Mutating a minibinder against a bacterial glutaminase

The target is a glutaminase from Serinibacter salmoneus, possibly a single domain of the enzyme. Its binding site combines largely nonpolar strands, the loops around them and a helical patch bearing arginines.

Target sequence: MISAVAQAASRLESAGIAPETLGTYQPEARRFGIGRRERITPAGEAWRLGALLLLPSGRAAGIGEVIVAQEERRRGFTAESARRRAELGEAAVRGGIAPGRTVHLGWRVIDPAHAVVTWSAGAPPIPILDYLRERLETVLG

Starting binder, 82 residues: EIEKLSVKEALKIAKEAAKDKKDFKEPFSLFLLKNKKGEKYYNVQFKDEDGFPNLDRRVQVKVKDDGEVEGKILDRKEFLEQ

All structures and binding effects here are computed, and only experiments could confirm them.

Initially, the binder's first strand lays Phe28 against target Ala51 and Ile63, Phe31 against Gly62 and Ile110, and Leu33 against Arg108. From the binder's second helix, Arg76 forms a salt bridge with target Glu65. Each variant is made from the best design so far, called the reference, and compared with it.

Mutating phenylalanine 31 to alanine, arginine 57 to glutamate and arginine 76 to isoleucine makes the predicted interaction much weaker. The variant cannot be placed reliably on the target. Binder Arg57 had no lasting contact, so losing the Phe31 ring or the Arg76 salt bridge is the likelier cause.

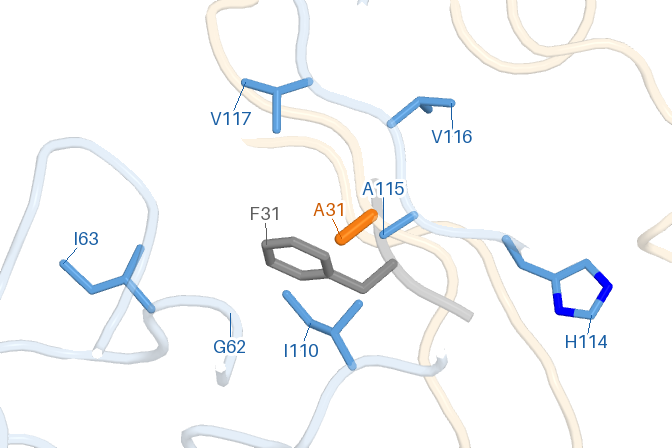
Phenylalanine 31 to alanine, with the old side chain gray, the new one orange and target residues, including Gly62 and Ile110, blue. In every panel, a dashed line is a polar contact in that particular model; the discussion ignores those that don't recur across predictions.

Changing aspartate 50 to glutamate, proline 53 to tyrosine and arginine 58 to leucine is predicted to be roughly binding-neutral. Binder Tyr53 rests on target Gly50 and Ile63, but position 50 loses its salt bridge to target Arg85, and binder Phe28 loses its packing. Gains and losses may cancel, and the reference stands.

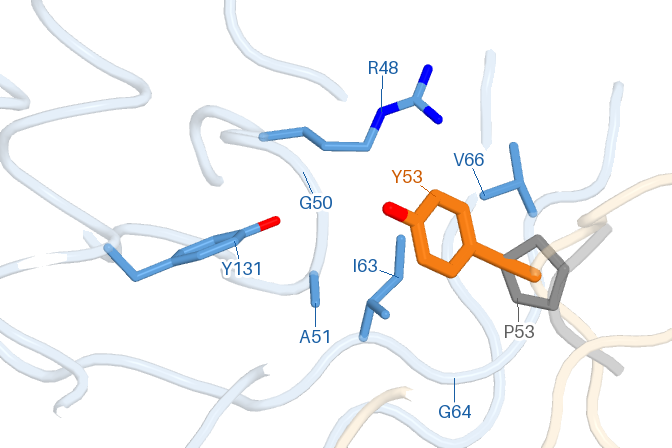
Proline 53 to tyrosine, near target Gly50, Ile63 and Gly64.

The variant with leucine 33 to alanine and leucine 80 to methionine is dropped, as it is predicted to bind worse. The leucines lay against target Arg108 and against Tyr25 and Leu105, respectively. Their replacements only graze the surface, suggesting a looser fit at both places.

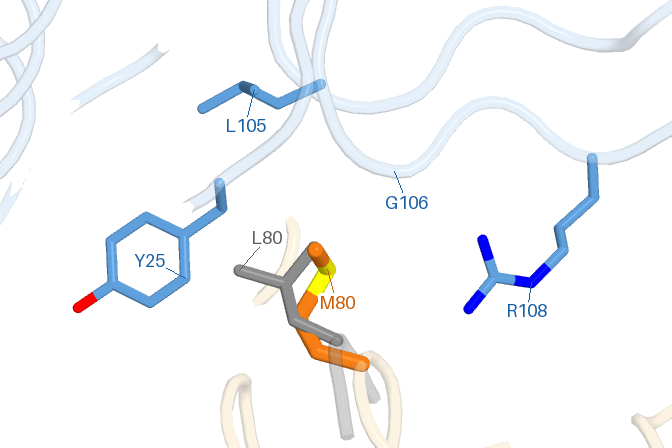
Leucine 80 to methionine, near target Tyr25 and Leu105.

Combining phenylalanine 28 to tryptophan, phenylalanine 31 to alanine and aspartate 48 to tyrosine gives a worse predicted binder. Tryptophan keeps the old ring's partners and adds others, but binder Ala31 scarcely reaches target Ile110, and position 48 gives up a salt bridge to target Arg85. These losses may outweigh anything the larger ring offers.

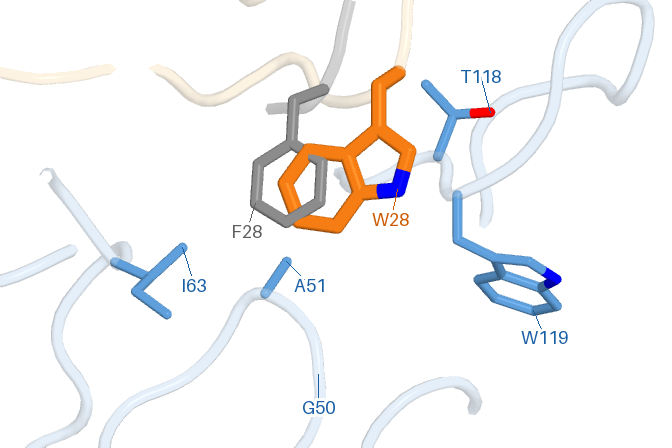
Phenylalanine 28 to tryptophan, near target Ala51, Ile63 and Trp119.

With glutamate 26 to tyrosine and glutamine 45 to asparagine, the modelled complex binds more tightly than the reference. The tyrosine settles on target Ala121, which the glutamate hardly reached, while the shorter asparagine loses a hydrogen bond to the target's Gly64 backbone. Binder Pro27 and Arg58 gain hydrogen bonds to target Thr118 and Ile63, respectively. The salt bridges to target Arg85 disappear, so they seem dispensable. Both mutations pass into the new reference.

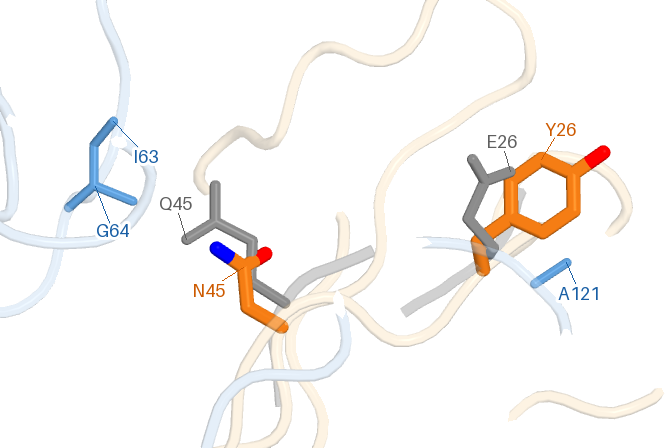
Glutamate 26 to tyrosine and glutamine 45 to asparagine, with target Ile63, Gly64 and Ala121.

For leucine 30 to phenylalanine with arginine 58 to isoleucine, the prediction is a large loss of affinity. Binder Phe30 keeps the backbone hydrogen bond to target Val116 and adds packing, but isoleucine's side chain cannot bond to the target's Ile63 backbone. That bond may matter, since the earlier, neutral replacement of Arg58 came before it had formed.

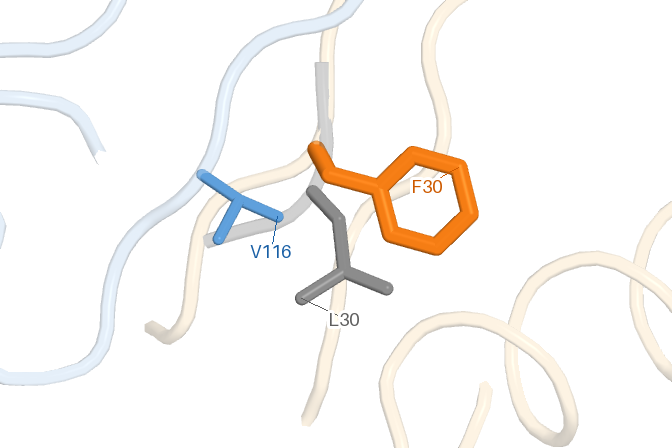
Leucine 30 to phenylalanine, beside target Val116.

Relative to the reference, tyrosine 26 to phenylalanine plus arginine 76 to glutamine weakens the computed interaction. The ring leaves target Ala121, and the glutamine forms hydrogen bonds with target Glu65 and Arg84 in place of the salt bridge. The binder shifts, breaking the backbone pairing of its Phe28 with target Thr118. A neutral amide may anchor the helix less well than a charge.

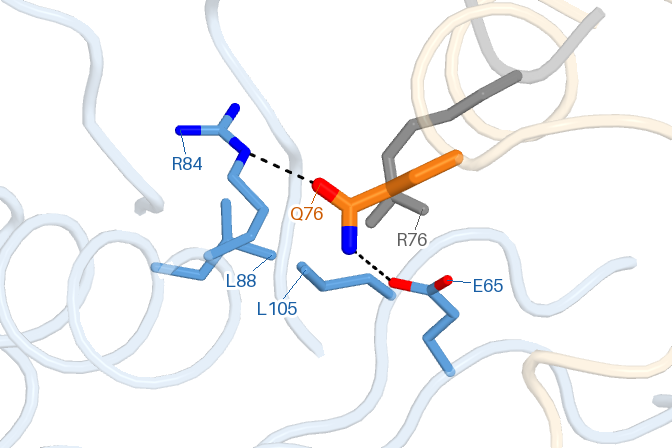
Arginine 76 to glutamine, near target Glu65 and Arg84.

Mutating serine 29 to arginine and lysine 34 to leucine is expected to hinder binding greatly. The arginine reaches the backbone of target Ile63, but position 34 loses its hydrogen bond to target Arg108, and binder Phe28 comes off target Ala51. A long side chain at 29 may disturb its neighbours.

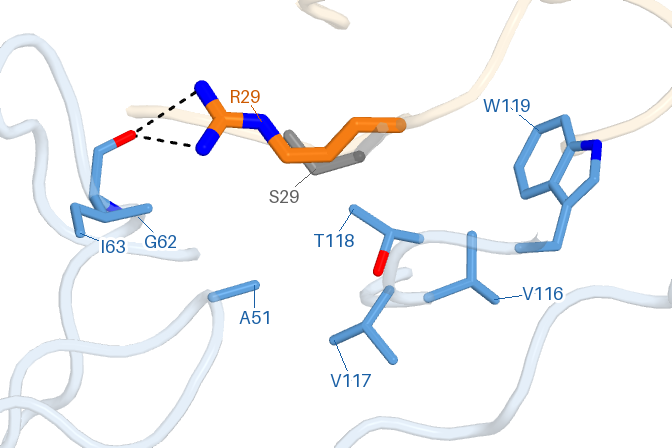
Serine 29 to arginine, near target Ile63, Val116 and Val117.

The variant with lysine 47 to tryptophan and arginine 76 to tyrosine is discarded, with far worse predicted binding. No dependable bound arrangement emerges, so there are no new contacts to interpret. Tyrosine cannot form the salt bridge to target Glu65, though the bulky tryptophan may also contribute.

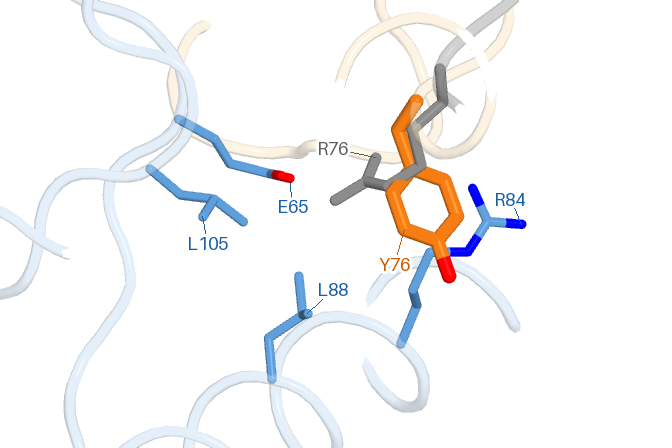
Arginine 76 to tyrosine, with the variant overlaid on the reference pose near target Glu65 and Arg84.

Tyrosine 26 to leucine, leucine 30 to tyrosine and leucine 33 to tyrosine together give a far worse predicted binder. Although binder Tyr33 spreads over target Arg108, Val109 and Ile110, Leu26 only brushes target Ala121. The binder moves and loses its backbone pairing with target Val116 and Thr118, which extra side-chain packing apparently cannot replace.

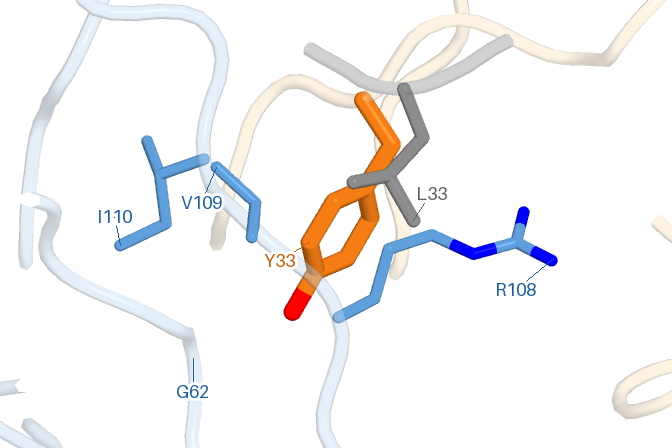
Leucine 33 to tyrosine, near target Arg108, Val109 and Ile110.

With leucine 33 to alanine and tyrosine 41 to tryptophan, the modelled complex binds much less tightly. Neither new residue holds a contact with the target. Binder Tyr41 was only marginally involved, so lost packing on target Arg108 is a plausible cause, although tryptophan could also strain the binder's fold.

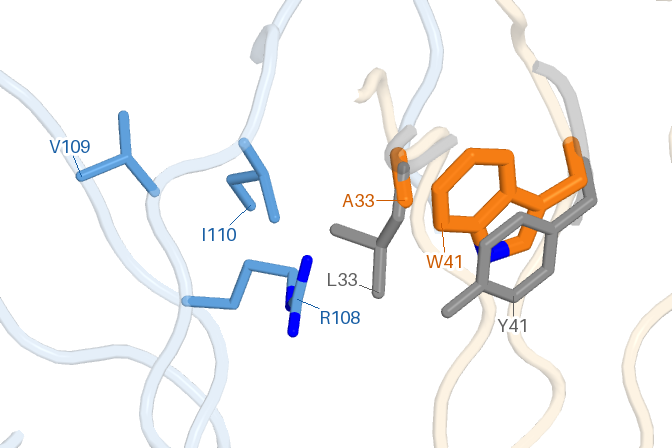
Leucine 33 to alanine and tyrosine 41 to tryptophan, near target Arg108.

A large loss of affinity is predicted for leucine 5 to isoleucine, phenylalanine 28 to glutamine and serine 29 to glutamate. Position 5 has no stable contact either way. Binder Gln28 keeps the backbone pairing with target Thr118 but no longer covers Ala51, while binder Glu29 puts a charge against target Val117. Polar groups probably suit this greasy surface poorly.

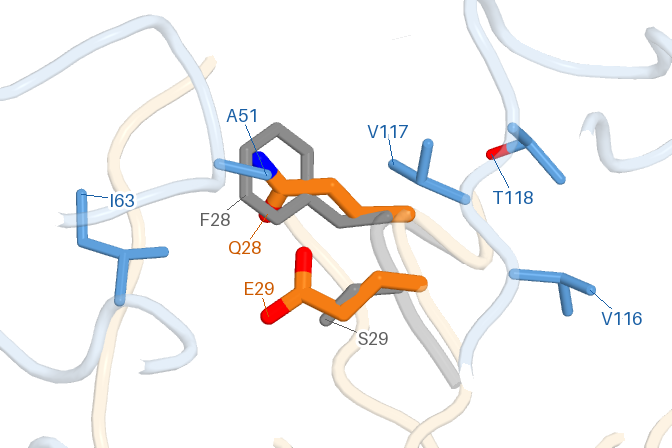
Phenylalanine 28 to glutamine and serine 29 to glutamate, near target Ala51, Val117 and Thr118.

Changing phenylalanine 28 to glutamine, leucine 33 to glycine and phenylalanine 79 to tyrosine makes the predicted interaction much weaker. The tyrosine adds hydrogen bonds to target Gly106 and Arg108, but positions 28 and 33 lose their packing on target Ala51 and Arg108. Flexible glycine may also loosen the strand.

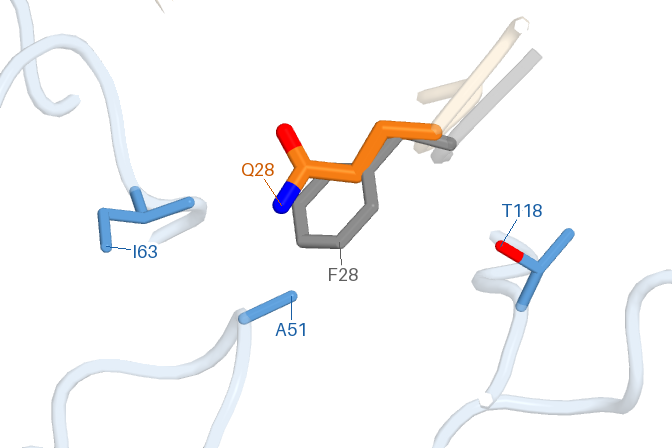
Phenylalanine 28 to glutamine, near target Ala51, Ile63 and Thr118.

Together, leucine 33 to serine, isoleucine 73 to tyrosine and phenylalanine 79 to tyrosine hinder computed binding. Binder Tyr79 again adds hydrogen bonds, and position 73 remains without a lasting contact. The serine only skims target Arg108, and binder Leu32 switches its backbone bond from target His114 to Asp111. Losing Leu33 is again a likely cost.

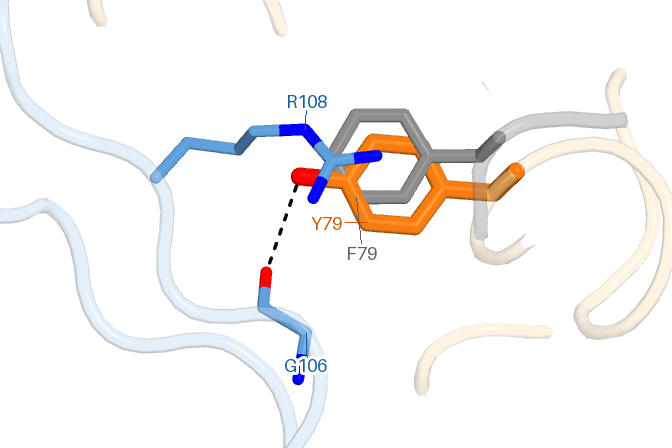
Phenylalanine 79 to tyrosine, beside target Gly106 and Arg108.

The variant with aspartate 56 to tyrosine, arginine 76 to glutamine and glutamine 82 to tryptophan is set aside, being predicted to bind far worse. Binder Tyr56 gains contacts with target Glu65 and Val66, but the Glu65 salt bridge goes, as does the hydrogen bond from position 82 to target Arg108. As in the earlier Gln76 variant, the binder shifts and unpairs from target Thr118.

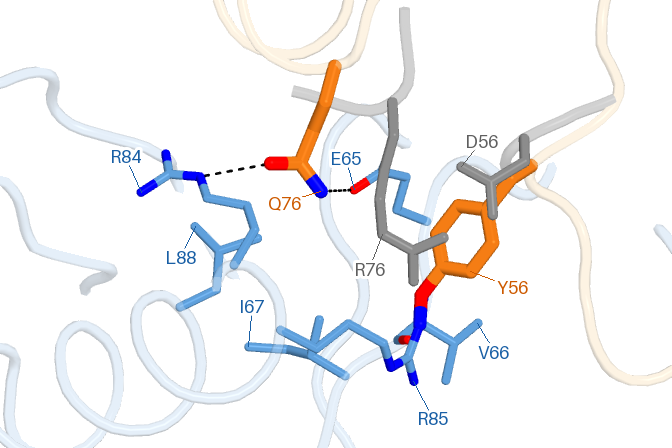
Arginine 76 to glutamine and aspartate 56 to tyrosine, with the old binder overlaid on the new pose near target Glu65, Val66 and Arg84.

For asparagine 45 to glutamine, lysine 47 to leucine and phenylalanine 52 to aspartate, the prediction is a better binder than the reference. The restored glutamine bonds to the backbone of target Ile63. Leucine lies against target Ser120 and Ala121, where lysine merely grazed Trp119, and position 52 has no stable contact before or after. Binder Arg76 also gains packing on target Leu88. Better coverage of the loop may help, though no mutation is tested alone. All three are kept.

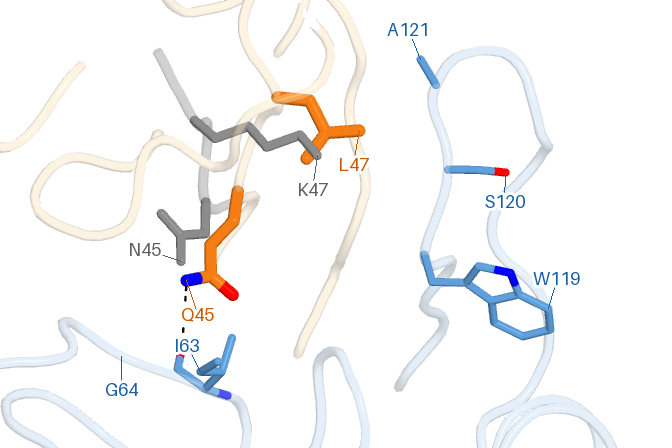
Lysine 47 to leucine and asparagine 45 to glutamine, near target Ile63, Ser120 and Ala121.

This variant is the best overall, with a confidently modelled interface and far better predicted binding than the start. Because position 45 has returned to glutamine, it differs from the start only by Tyr26, Leu47 and Asp52.

Final sequence: EIEKLSVKEALKIAKEAAKDKKDFKYPFSLFLLKNKKGEKYYNVQFLDEDGDPNLDRRVQVKVKDDGEVEGKILDRKEFLEQ

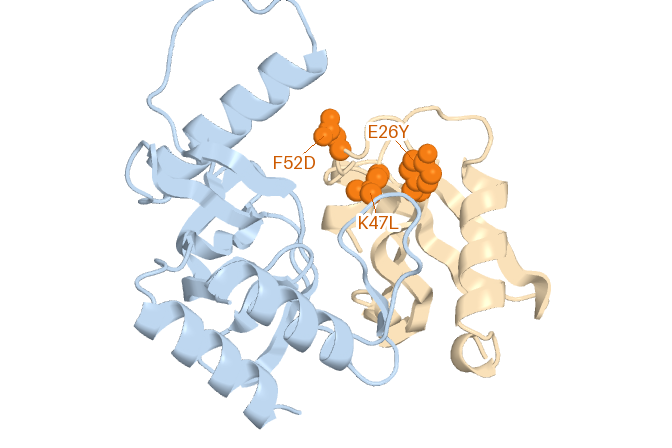
The final complex, with the target pale blue, the binder pale orange and side chains that differ from the start as orange spheres.

The predictions favor a binder whose first strand pairs its backbone with the target, joining binder positions 28, 30 and 32 to target Thr118, Val116 and His114. Along that strand they favor aromatic rings at 28 and 31 for the nonpolar surface, a small residue at 29, and leucine at 33 against target Arg108. Tyrosine at 26 and leucine at 47 cover the target's Ala121 loop, while glutamine at 45 reaches its Ile63 backbone. On the binder's second helix, the preference is for Arg76 opposite target Glu65, Phe79 on target Gly106 and Arg108, and Leu80 on target Tyr25 and Leu105.

The predictions disfavor removing the charge at 76, shrinking 31 or 33, making 28 polar, and adding contacts at the expense of strand pairing. Since every variant combines mutations, these preferences remain inferences, best supported where different combinations agree, as at binder positions 33 and 76.